# Shaping a nanobody against Cx9C motif-containing protein 4

A loop cysteine, the first of an adjacent pair, marks this largely helical site on the target, mitochondrial Cx9C motif-containing protein 4. All structures and binding effects described here are computed predictions, not laboratory measurements.

Target: MSDEINETCKPQACAIQNCLMKNGYNESKCSYYIDELYKCCKKFYESNGSSASSVCCPKFNLLQLKLKQRELGQIDANLIDTKHG

Starting nanobody: QVQLVESGGGSVQAGGSLRLSCAASGSISSIITMGWFRQAPGKEREGVAALNTNGGTTYYANSVKGRFTVSLDNAKNTVYLQMNSLKPEDTALYYCAASASFGGLGLGSVFESYWGQGTQVTVSA

The two are predicted to dock like this:
Amino acid sequence: MSDEINETCKPQACAIQNCLMKNGYNESKCSYYIDELYKCCKKFYESNGSSASSVCCPKFNLLQLKLKQRELGQIDANLIDTKHG
Amino acid sequence: QVQLVESGGGSVQAGGSLRLSCAASGSISSIITMGWFRQAPGKEREGVAALNTNGGTTYYANSVKGRFTVSLDNAKNTVYLQMNSLKPEDTALYYCAASASFGGLGLGSVFESYWGQGTQVTVSA
């Protein structure tokens, strides 16, 4: 992936946009796609470290909060940042 | 900061056309999604049309598909909404919005978004 713009998880982000546009921006009707994005972004940070970024993912700390609230697991920031060095 | 300024609203008879413009300024190099929302009195705000500035994908509400076209002029940093075959039901305050994320216009609690002040469109029967 290039250092300019990282678009990891773009299909999941675009699926949310489609769902919301179709459903009058009612987030509760789109929770499946929102959770799929959060899970994709969890894997992104696990693979790339907490300082990585994708234009399709919430910032690391906000993603951690959402993962906790949605009971989708949590990222061990200490482990992933040590791995990337 | 990003500033969005809408223009082009007005009154028109049913069947007519209008073109809305939204000029973006400020820290716009990071903007990836831009679009249009509308709110009629007593109703919830709804998405109308949006596009990704990177790659050109467009999104439309079912109620406007085939009648409205969203487009971008990169040289002017301006997004347009061409509205054809207007109906009284299209009467609303139309807002321009922008985000630095491909999904950002949909999840305001997760992604930062910027909003204009709105421009009124009124369609007479």

Numbering is sequential along each chain, not by an antibody scheme. Mutated residues belong to the nanobody, in CDR2 (positions 50–59 here) or CDR3 (100–111), and their contact partners belong to the target. Each variant is built on and compared with the incumbent, the best design so far.

## Gly106→Tyr, Phe111→Tyr

Q: Gly106 grazes target Tyr25 and Glu27, while Phe111 rests against Leu37, Cys56, Cys57 and Pro58. What do two tyrosines do?

A: Predicted affinity is far lower, and no reliable pose emerges. Added bulk at 106 or a buried hydroxyl at 111 could be responsible.

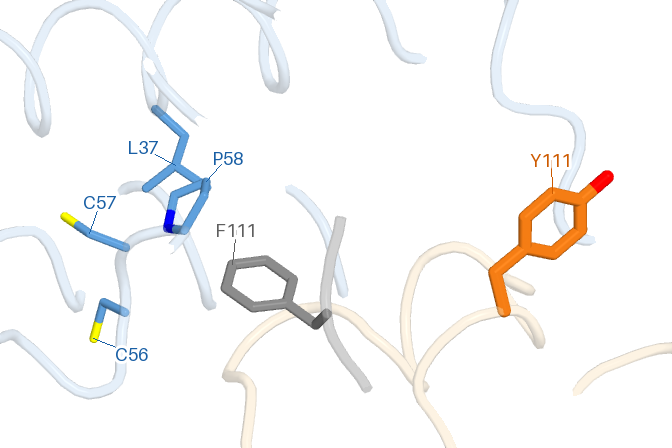
Phe111→Tyr overlaid on the incumbent's pose (old side chain gray, new orange), with target Leu37, Cys56, Cys57 and Pro58 in blue. Dashes in these pictures mark polar contacts in a single prediction; the discussion ignores those that don't recur across predictions.

## Leu105→Ser

Q: Leu105 only brushes target Gln17 and Tyr25. How does serine compare?

A: The variant is predicted to bind far worse, with no dependable pose. Such light contacts do not explain this; leucine may support CDR3's shape.

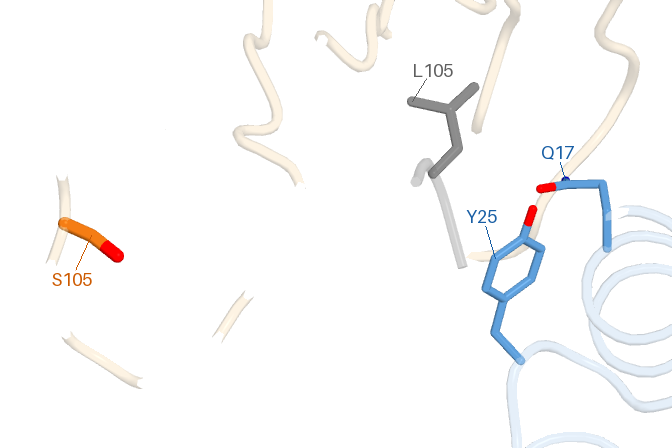
Leu105→Ser on the incumbent's pose, beside target Gln17 and Tyr25.

## Phe111→Trp

Q: Phe111 covers target Leu37, Cys56, Cys57 and Pro58. What follows from a larger ring system?

A: This variant is expected to be a stronger binder and becomes the incumbent. Trp111 lies against Leu37 and Cys56, probably filling this hydrophobic patch more fully. Nanobody Ser109 gains a backbone hydrogen bond to Lys66, while Val110 leaves Pro58.

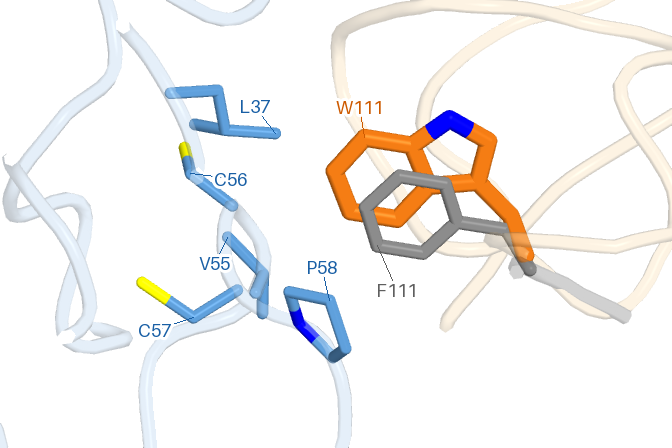
Phe111→Trp with target Leu37 and Val55 through Pro58.

## Tyr59→Arg, Ser109→Arg

Q: Tyr59 lies across target Gln17, Asn18 and Met21, and Ser109's backbone bonds to Lys66. How do arginines fare?

A: They are predicted to impair binding severely, leaving placement uncertain. Lost aromatic packing or repulsion from Lys66 may contribute.

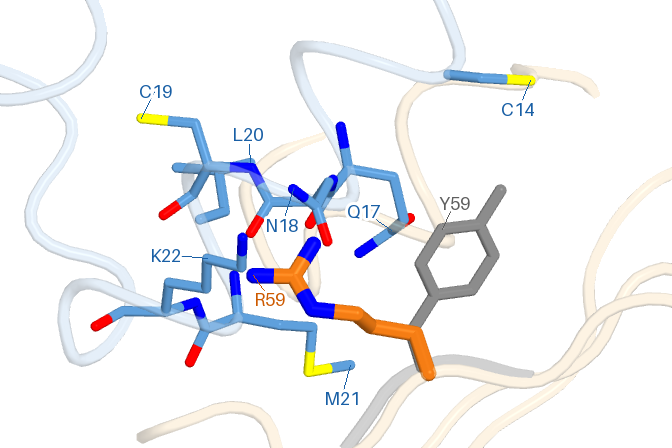
Tyr59→Arg on the incumbent's pose, near target Gln17, Asn18 and Met21.

## Tyr59→Trp, Ser101→Val, Phe102→Trp, Trp111→Leu

Q: Tyr59 meets target Gln17, Asn18 and Met21; Ser101 hydrogen-bonds to Val55's backbone; Phe102 contacts Glu7, Lys10, Cys14, Val55 and Cys56; Trp111 covers Leu37 and Cys56. What if all four change?

A: Predicted affinity is much lower, without a credible pose. Resizing three packing residues together may spoil the fit.

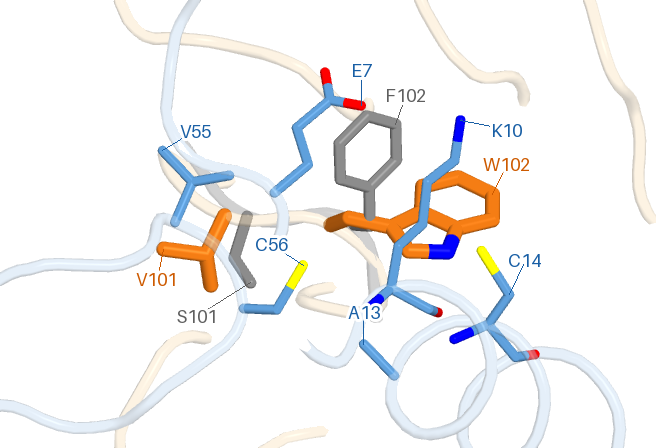
Phe102→Trp and Ser101→Val on the incumbent's pose, near target Glu7, Lys10, Val55 and Cys56.

## Ser101→Pro, Gly103→Leu, Leu107→Ala, Ser109→Asn

Q: Ser101 and Ser109 hydrogen-bond to target Val55 and Lys66 respectively, Gly103 skims Ala13 and Gln17, and Leu107 contacts Glu27 and Ile34. What does this combination do?

A: It is predicted to bind worse. The pose shifts, perhaps to accommodate Leu103. Pro101 meets Ala13 and Cys56, backbone hydrogen bonds link Leu103 to Gln17 and Tyr25 and Ala107 to Glu27, and Asn109 lacks a steady partner. Nanobody Phe102 trades Glu7, Lys10 and Val55 for Ile16 and Gln17.

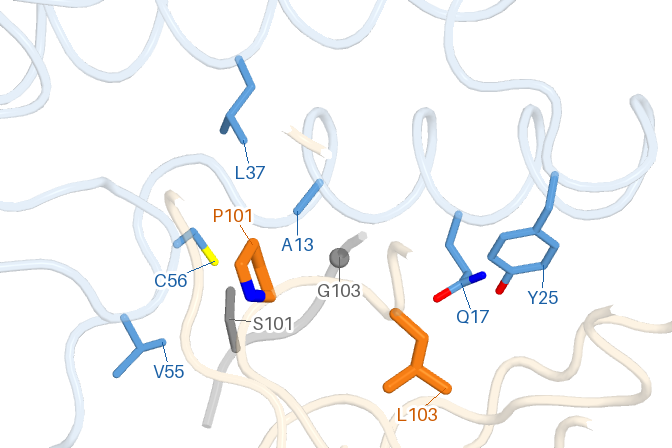
Ser101→Pro and Gly103→Leu with target Ala13, Gln17, Tyr25 and Cys56.

## Tyr59→Lys, Ala100→Lys, Phe102→Leu, Gly103→Asp

Q: Tyr59 and Phe102 pack around target Met21 and Val55 respectively; Ala100 grazes Val55, and Gly103 grazes Ala13 and Gln17. How does this more charged set behave?

A: It is predicted to destabilize the complex greatly, and no clear pose results. Burying new charges may be costly.

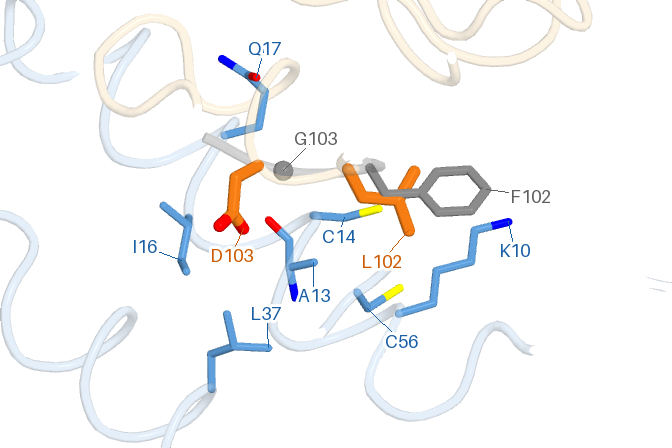
Phe102→Leu and Gly103→Asp on the incumbent's pose, near target Ala13, Gln17 and Cys56.

## Gly103→Tyr

Q: Gly103 makes only glancing contact with target Ala13 and Gln17. What does adding a ring do?

A: A far weaker binder is expected, with no trustworthy pose. The loop may need glycine's small size or backbone freedom here.

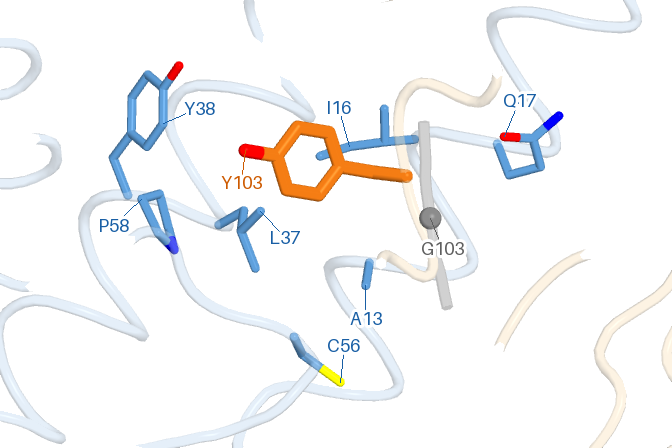
Gly103→Tyr with target Ala13, Ile16, Gln17 and Leu37.

## Ala50→Ser, Leu105→Ser

Q: Ala50 brushes target Met21, and Leu105's backbone now hydrogen-bonds to Gln17 and Tyr25. What about serine at both?

A: Predicted affinity is far lower and the pose unresolved. Leu105→Ser did this alone earlier, making it the likelier cause.

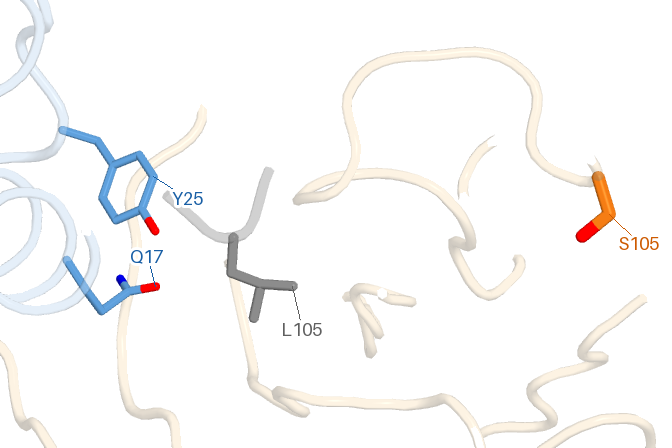
Leu105→Ser overlaid on the incumbent's pose, with target Gln17 and Tyr25.

## Asn52→His, Val110→Leu

Q: Asn52 lightly touches target Cys14, and Val110 leans on Tyr38. How do larger residues fare?

A: The pair is predicted to improve binding and is carried forward. His52 still only skims Cys14. Leu110 reaches both Tyr38 and Lys66, although nanobody Ser109 loses its Lys66 bond. Leucine's longer reach is a plausible cause, but neither mutation is tested alone.

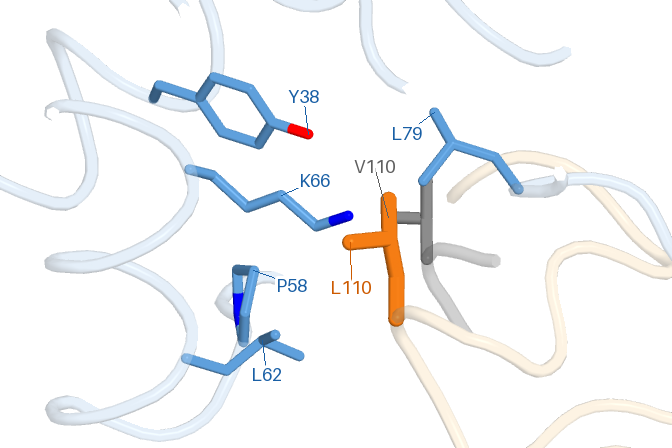
Val110→Leu with target Tyr38, Pro58, Leu62 and Lys66.

## Phe102→Leu

Q: Phe102 nestles among target Glu7, Lys10, Val55 and Cys56. Does its ring matter?

A: Predicted affinity is essentially unchanged, so the incumbent stays. Leu102 keeps those partners and adds a backbone-to-backbone hydrogen bond with Val55, suggesting that a nonaromatic hydrophobic residue suffices.

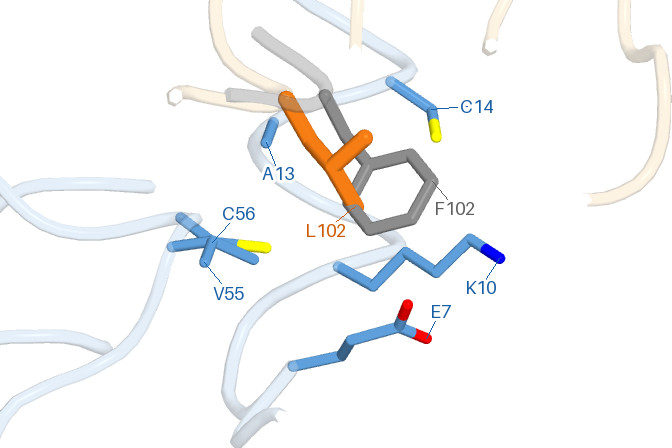
Phe102→Leu among target Glu7, Lys10, Val55 and Cys56.

## Tyr59→Leu

Q: Tyr59 spans target Gln17, Asn18 and Met21. What does leucine do here?

A: The variant is predicted to bind worse. Leu59 keeps Gln17 and Met21 but loses Asn18, so a broad ring probably covers this helix face better.

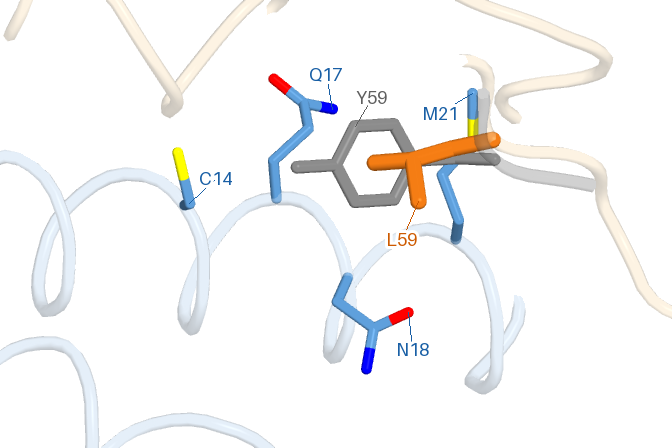
Tyr59→Leu beside target Cys14, Gln17, Asn18 and Met21.

## His52→Leu, Ser101→His, Phe102→Leu, Gly104→Ala

Q: His52 skims target Cys14; Ser101 bonds to Val55's backbone; Phe102 contacts Glu7, Lys10, Val55 and Cys56; Gly104 grazes Ala13, Ile16, Gln17 and Leu20. What is the joint effect?

A: These mutations are predicted to stabilize the complex, giving a new incumbent. Leu52 brushes Lys10 and Cys14, His101 packs against Val55, and Leu102 keeps its partners while adding the Val55 backbone bond. Ala104 meets Ile16 and bonds through its backbone to Gln17.

Elsewhere in the nanobody, Ser109 gains a hydrogen bond to Glu27, Leu110 reaches Leu37, and Trp111 reaches Cys57. CDR3 may seat more snugly, though no single mutation can be credited.

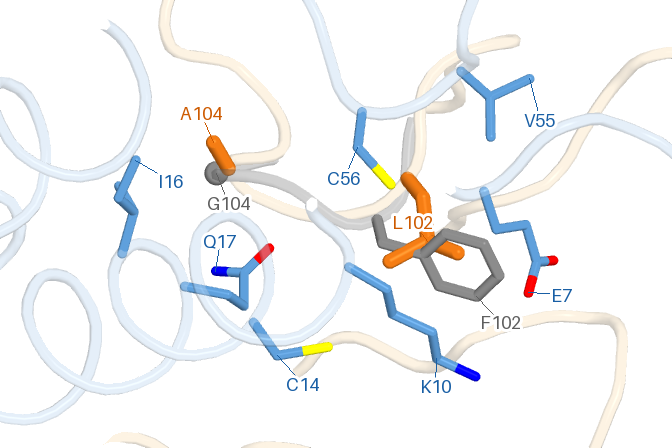
Phe102→Leu and Gly104→Ala with target Ile16, Gln17, Val55 and Cys56.

## Ser109→Asn

Q: Ser109 hydrogen-bonds to target Glu27. How does a longer polar side chain compare?

A: Predicted affinity is lower. Asn109 keeps that bond, but nanobody Leu102 loses Glu7, Ala104 its Gln17 bond, and Leu110 its Leu37 contact. Fitting the amide may displace the loop.

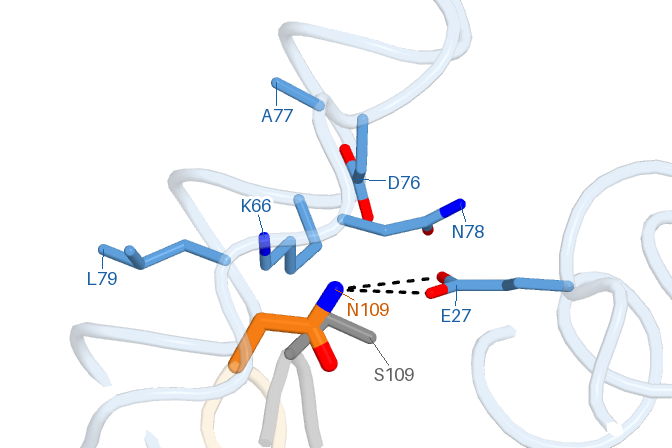
Ser109→Asn near target Glu27 and Lys66.

## Leu105→Val, Trp111→His

Q: Leu105's backbone bonds to target Gln17 and Tyr25, while Trp111 covers Leu37, Cys56, Cys57 and Pro58. What happens when both shrink?

A: A much weaker binder is expected. Val105 retains the bonds, but His111 keeps only Cys57 and Pro58; nanobody Leu102 loses Glu7, and Ala104 loses Ile16. A smaller, polar ring probably suits the patch poorly, though valine may contribute.

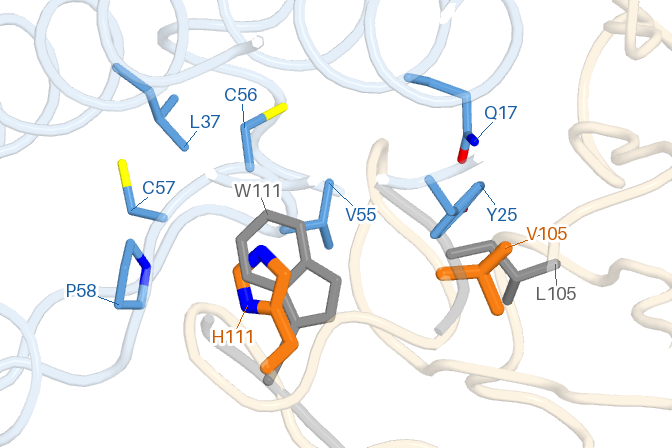
Trp111→His and Leu105→Val with target Gln17, Tyr25, Leu37 and Cys56 through Pro58.

## Leu52→Asn, Leu102→His, Leu105→Asn, Leu107→Arg

Q: Leu52 brushes target Lys10 and Cys14, Leu102 packs around Val55, Leu105 bonds to Gln17 and Tyr25, and Leu107 contacts Leu20 and Glu27. What if all become polar?

A: This is predicted to impair binding heavily, with no convincing pose. Lost hydrophobic packing is a possible reason.

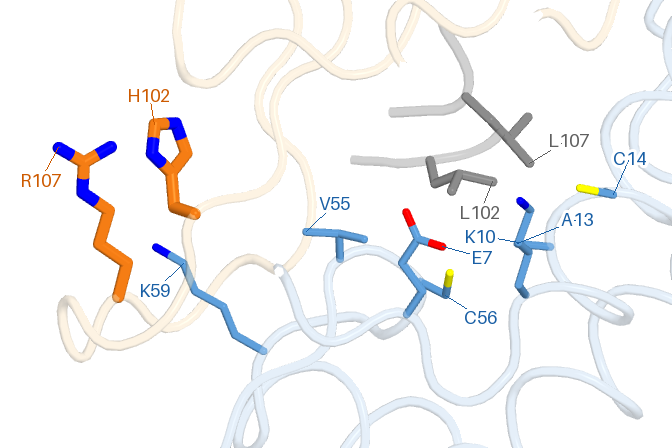
Leu102→His and Leu107→Arg on the incumbent's pose, with target Glu7, Lys10, Val55 and Cys56.

## Leu52→Ala, Ala104→Gly, Ser109→Tyr, Leu110→Thr

Q: Leu52 skims target Lys10 and Cys14, Ala104 meets Ile16 and Gln17, Ser109 bonds to Glu27, and Leu110 covers Leu37 and Tyr38. How do the replacements fare?

A: The variant is predicted to bind far worse. Ala52 has no steady partner, Gly104 keeps only the Gln17 bond, and Tyr109 and Thr110 merely graze the target. Nanobody His101 and Leu102 both lose their packing against Val55, suggesting that the whole loop loosens.

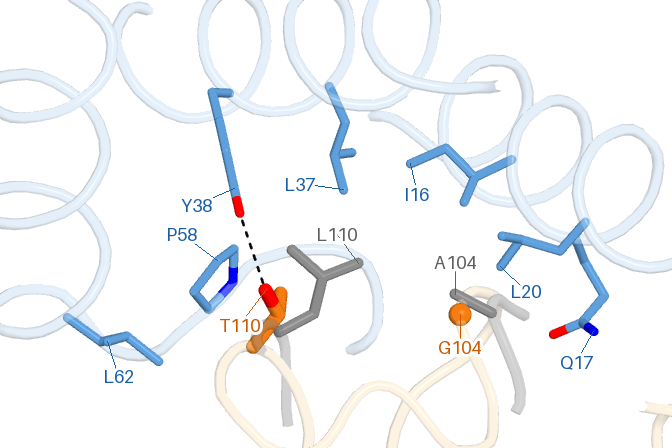
Leu110→Thr and Ala104→Gly with target Ile16, Gln17, Leu37 and Tyr38.

## His101→Ser, Ala104→Tyr, Leu105→Phe, Ser109→Gln

Q: His101 rests on target Val55 and Ala104 on Ile16; Leu105 bonds to Gln17 and Tyr25, and Ser109 to Glu27. What does this set do?

A: It is predicted to destabilize the complex sharply, leaving no reliable pose. Neighboring rings may crowd the target helix.

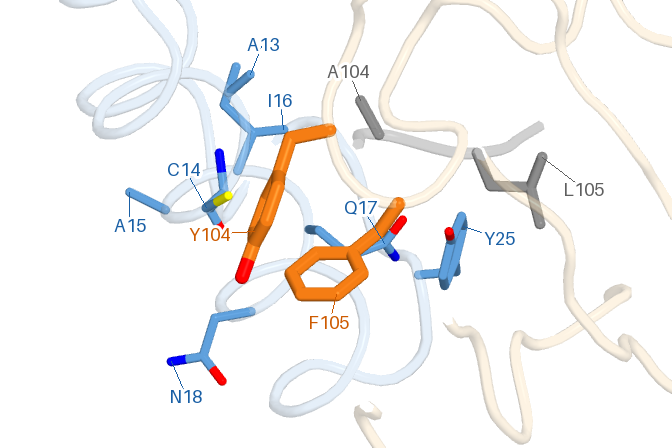
Ala104→Tyr and Leu105→Phe on the incumbent's pose, near target Ile16, Gln17 and Tyr25.

## Leu52→Pro

Q: Leu52 just reaches target Lys10 and Cys14. What does proline change?

A: Predicted affinity is about the same, and the incumbent stays. Pro52 makes no lasting contact, and nanobody Leu102 loses its Val55 packing. Position 52 appears peripheral.

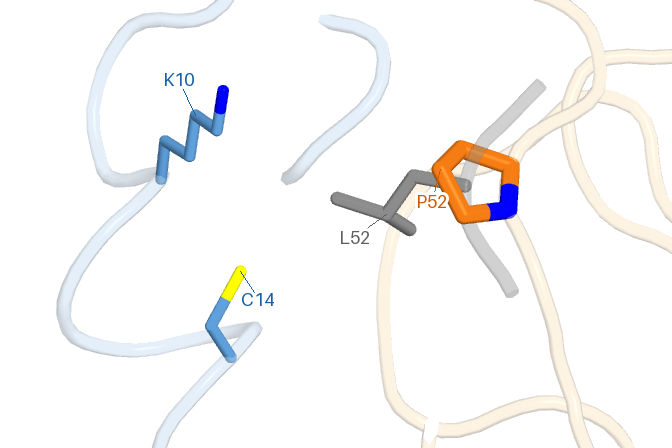
Leu52→Pro near target Lys10 and Cys14.

## What this target wants

The best design carries Asn52→Leu, Ser101→His, Phe102→Leu, Gly104→Ala, Val110→Leu and Phe111→Trp. It is predicted to bind far better than the start, with a confidently modelled interface.

Final nanobody: QVQLVESGGGSVQAGGSLRLSCAASGSISSIITMGWFRQAPGKEREGVAALLTNGGTTYYANSVKGRFTVSLDNAKNTVYLQMNSLKPEDTALYYCAASAHLGALGLGSLWESYWGQGTQVTVSA

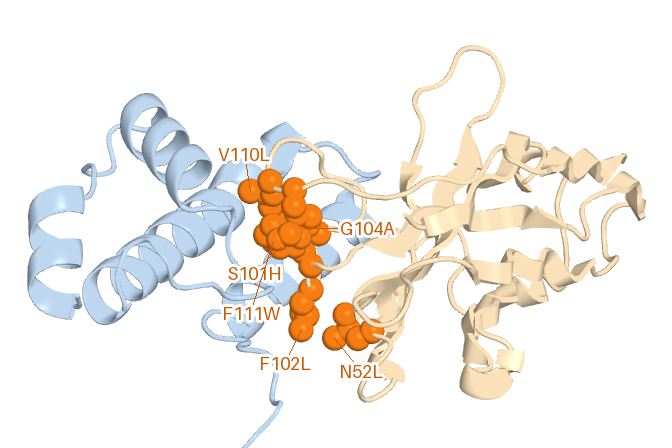
The final complex, with the target pale blue, the nanobody pale orange and side chains differing from the start as orange spheres.

The predictions favor a largely hydrophobic CDR3. Tryptophan at 111 covers target Leu37 and Cys56 through Pro58, leucine at 110 meets Leu37 and Tyr38, and either leucine or phenylalanine serves at 102 beside Val55. His101 and Ala104 belong to a favored combination, though their separate worth is unknown. The predictions also favor keeping the nanobody's Tyr59 against the target helix, glycine at 103, leucine at 105 and a compact serine at 109 facing Glu27.

They disfavor a bulky ring at 103, serine at 105, leucine at 59 and asparagine at 109. New charges and polar replacements for hydrophobic contacts also look unfavorable, although that evidence comes from combined mutations.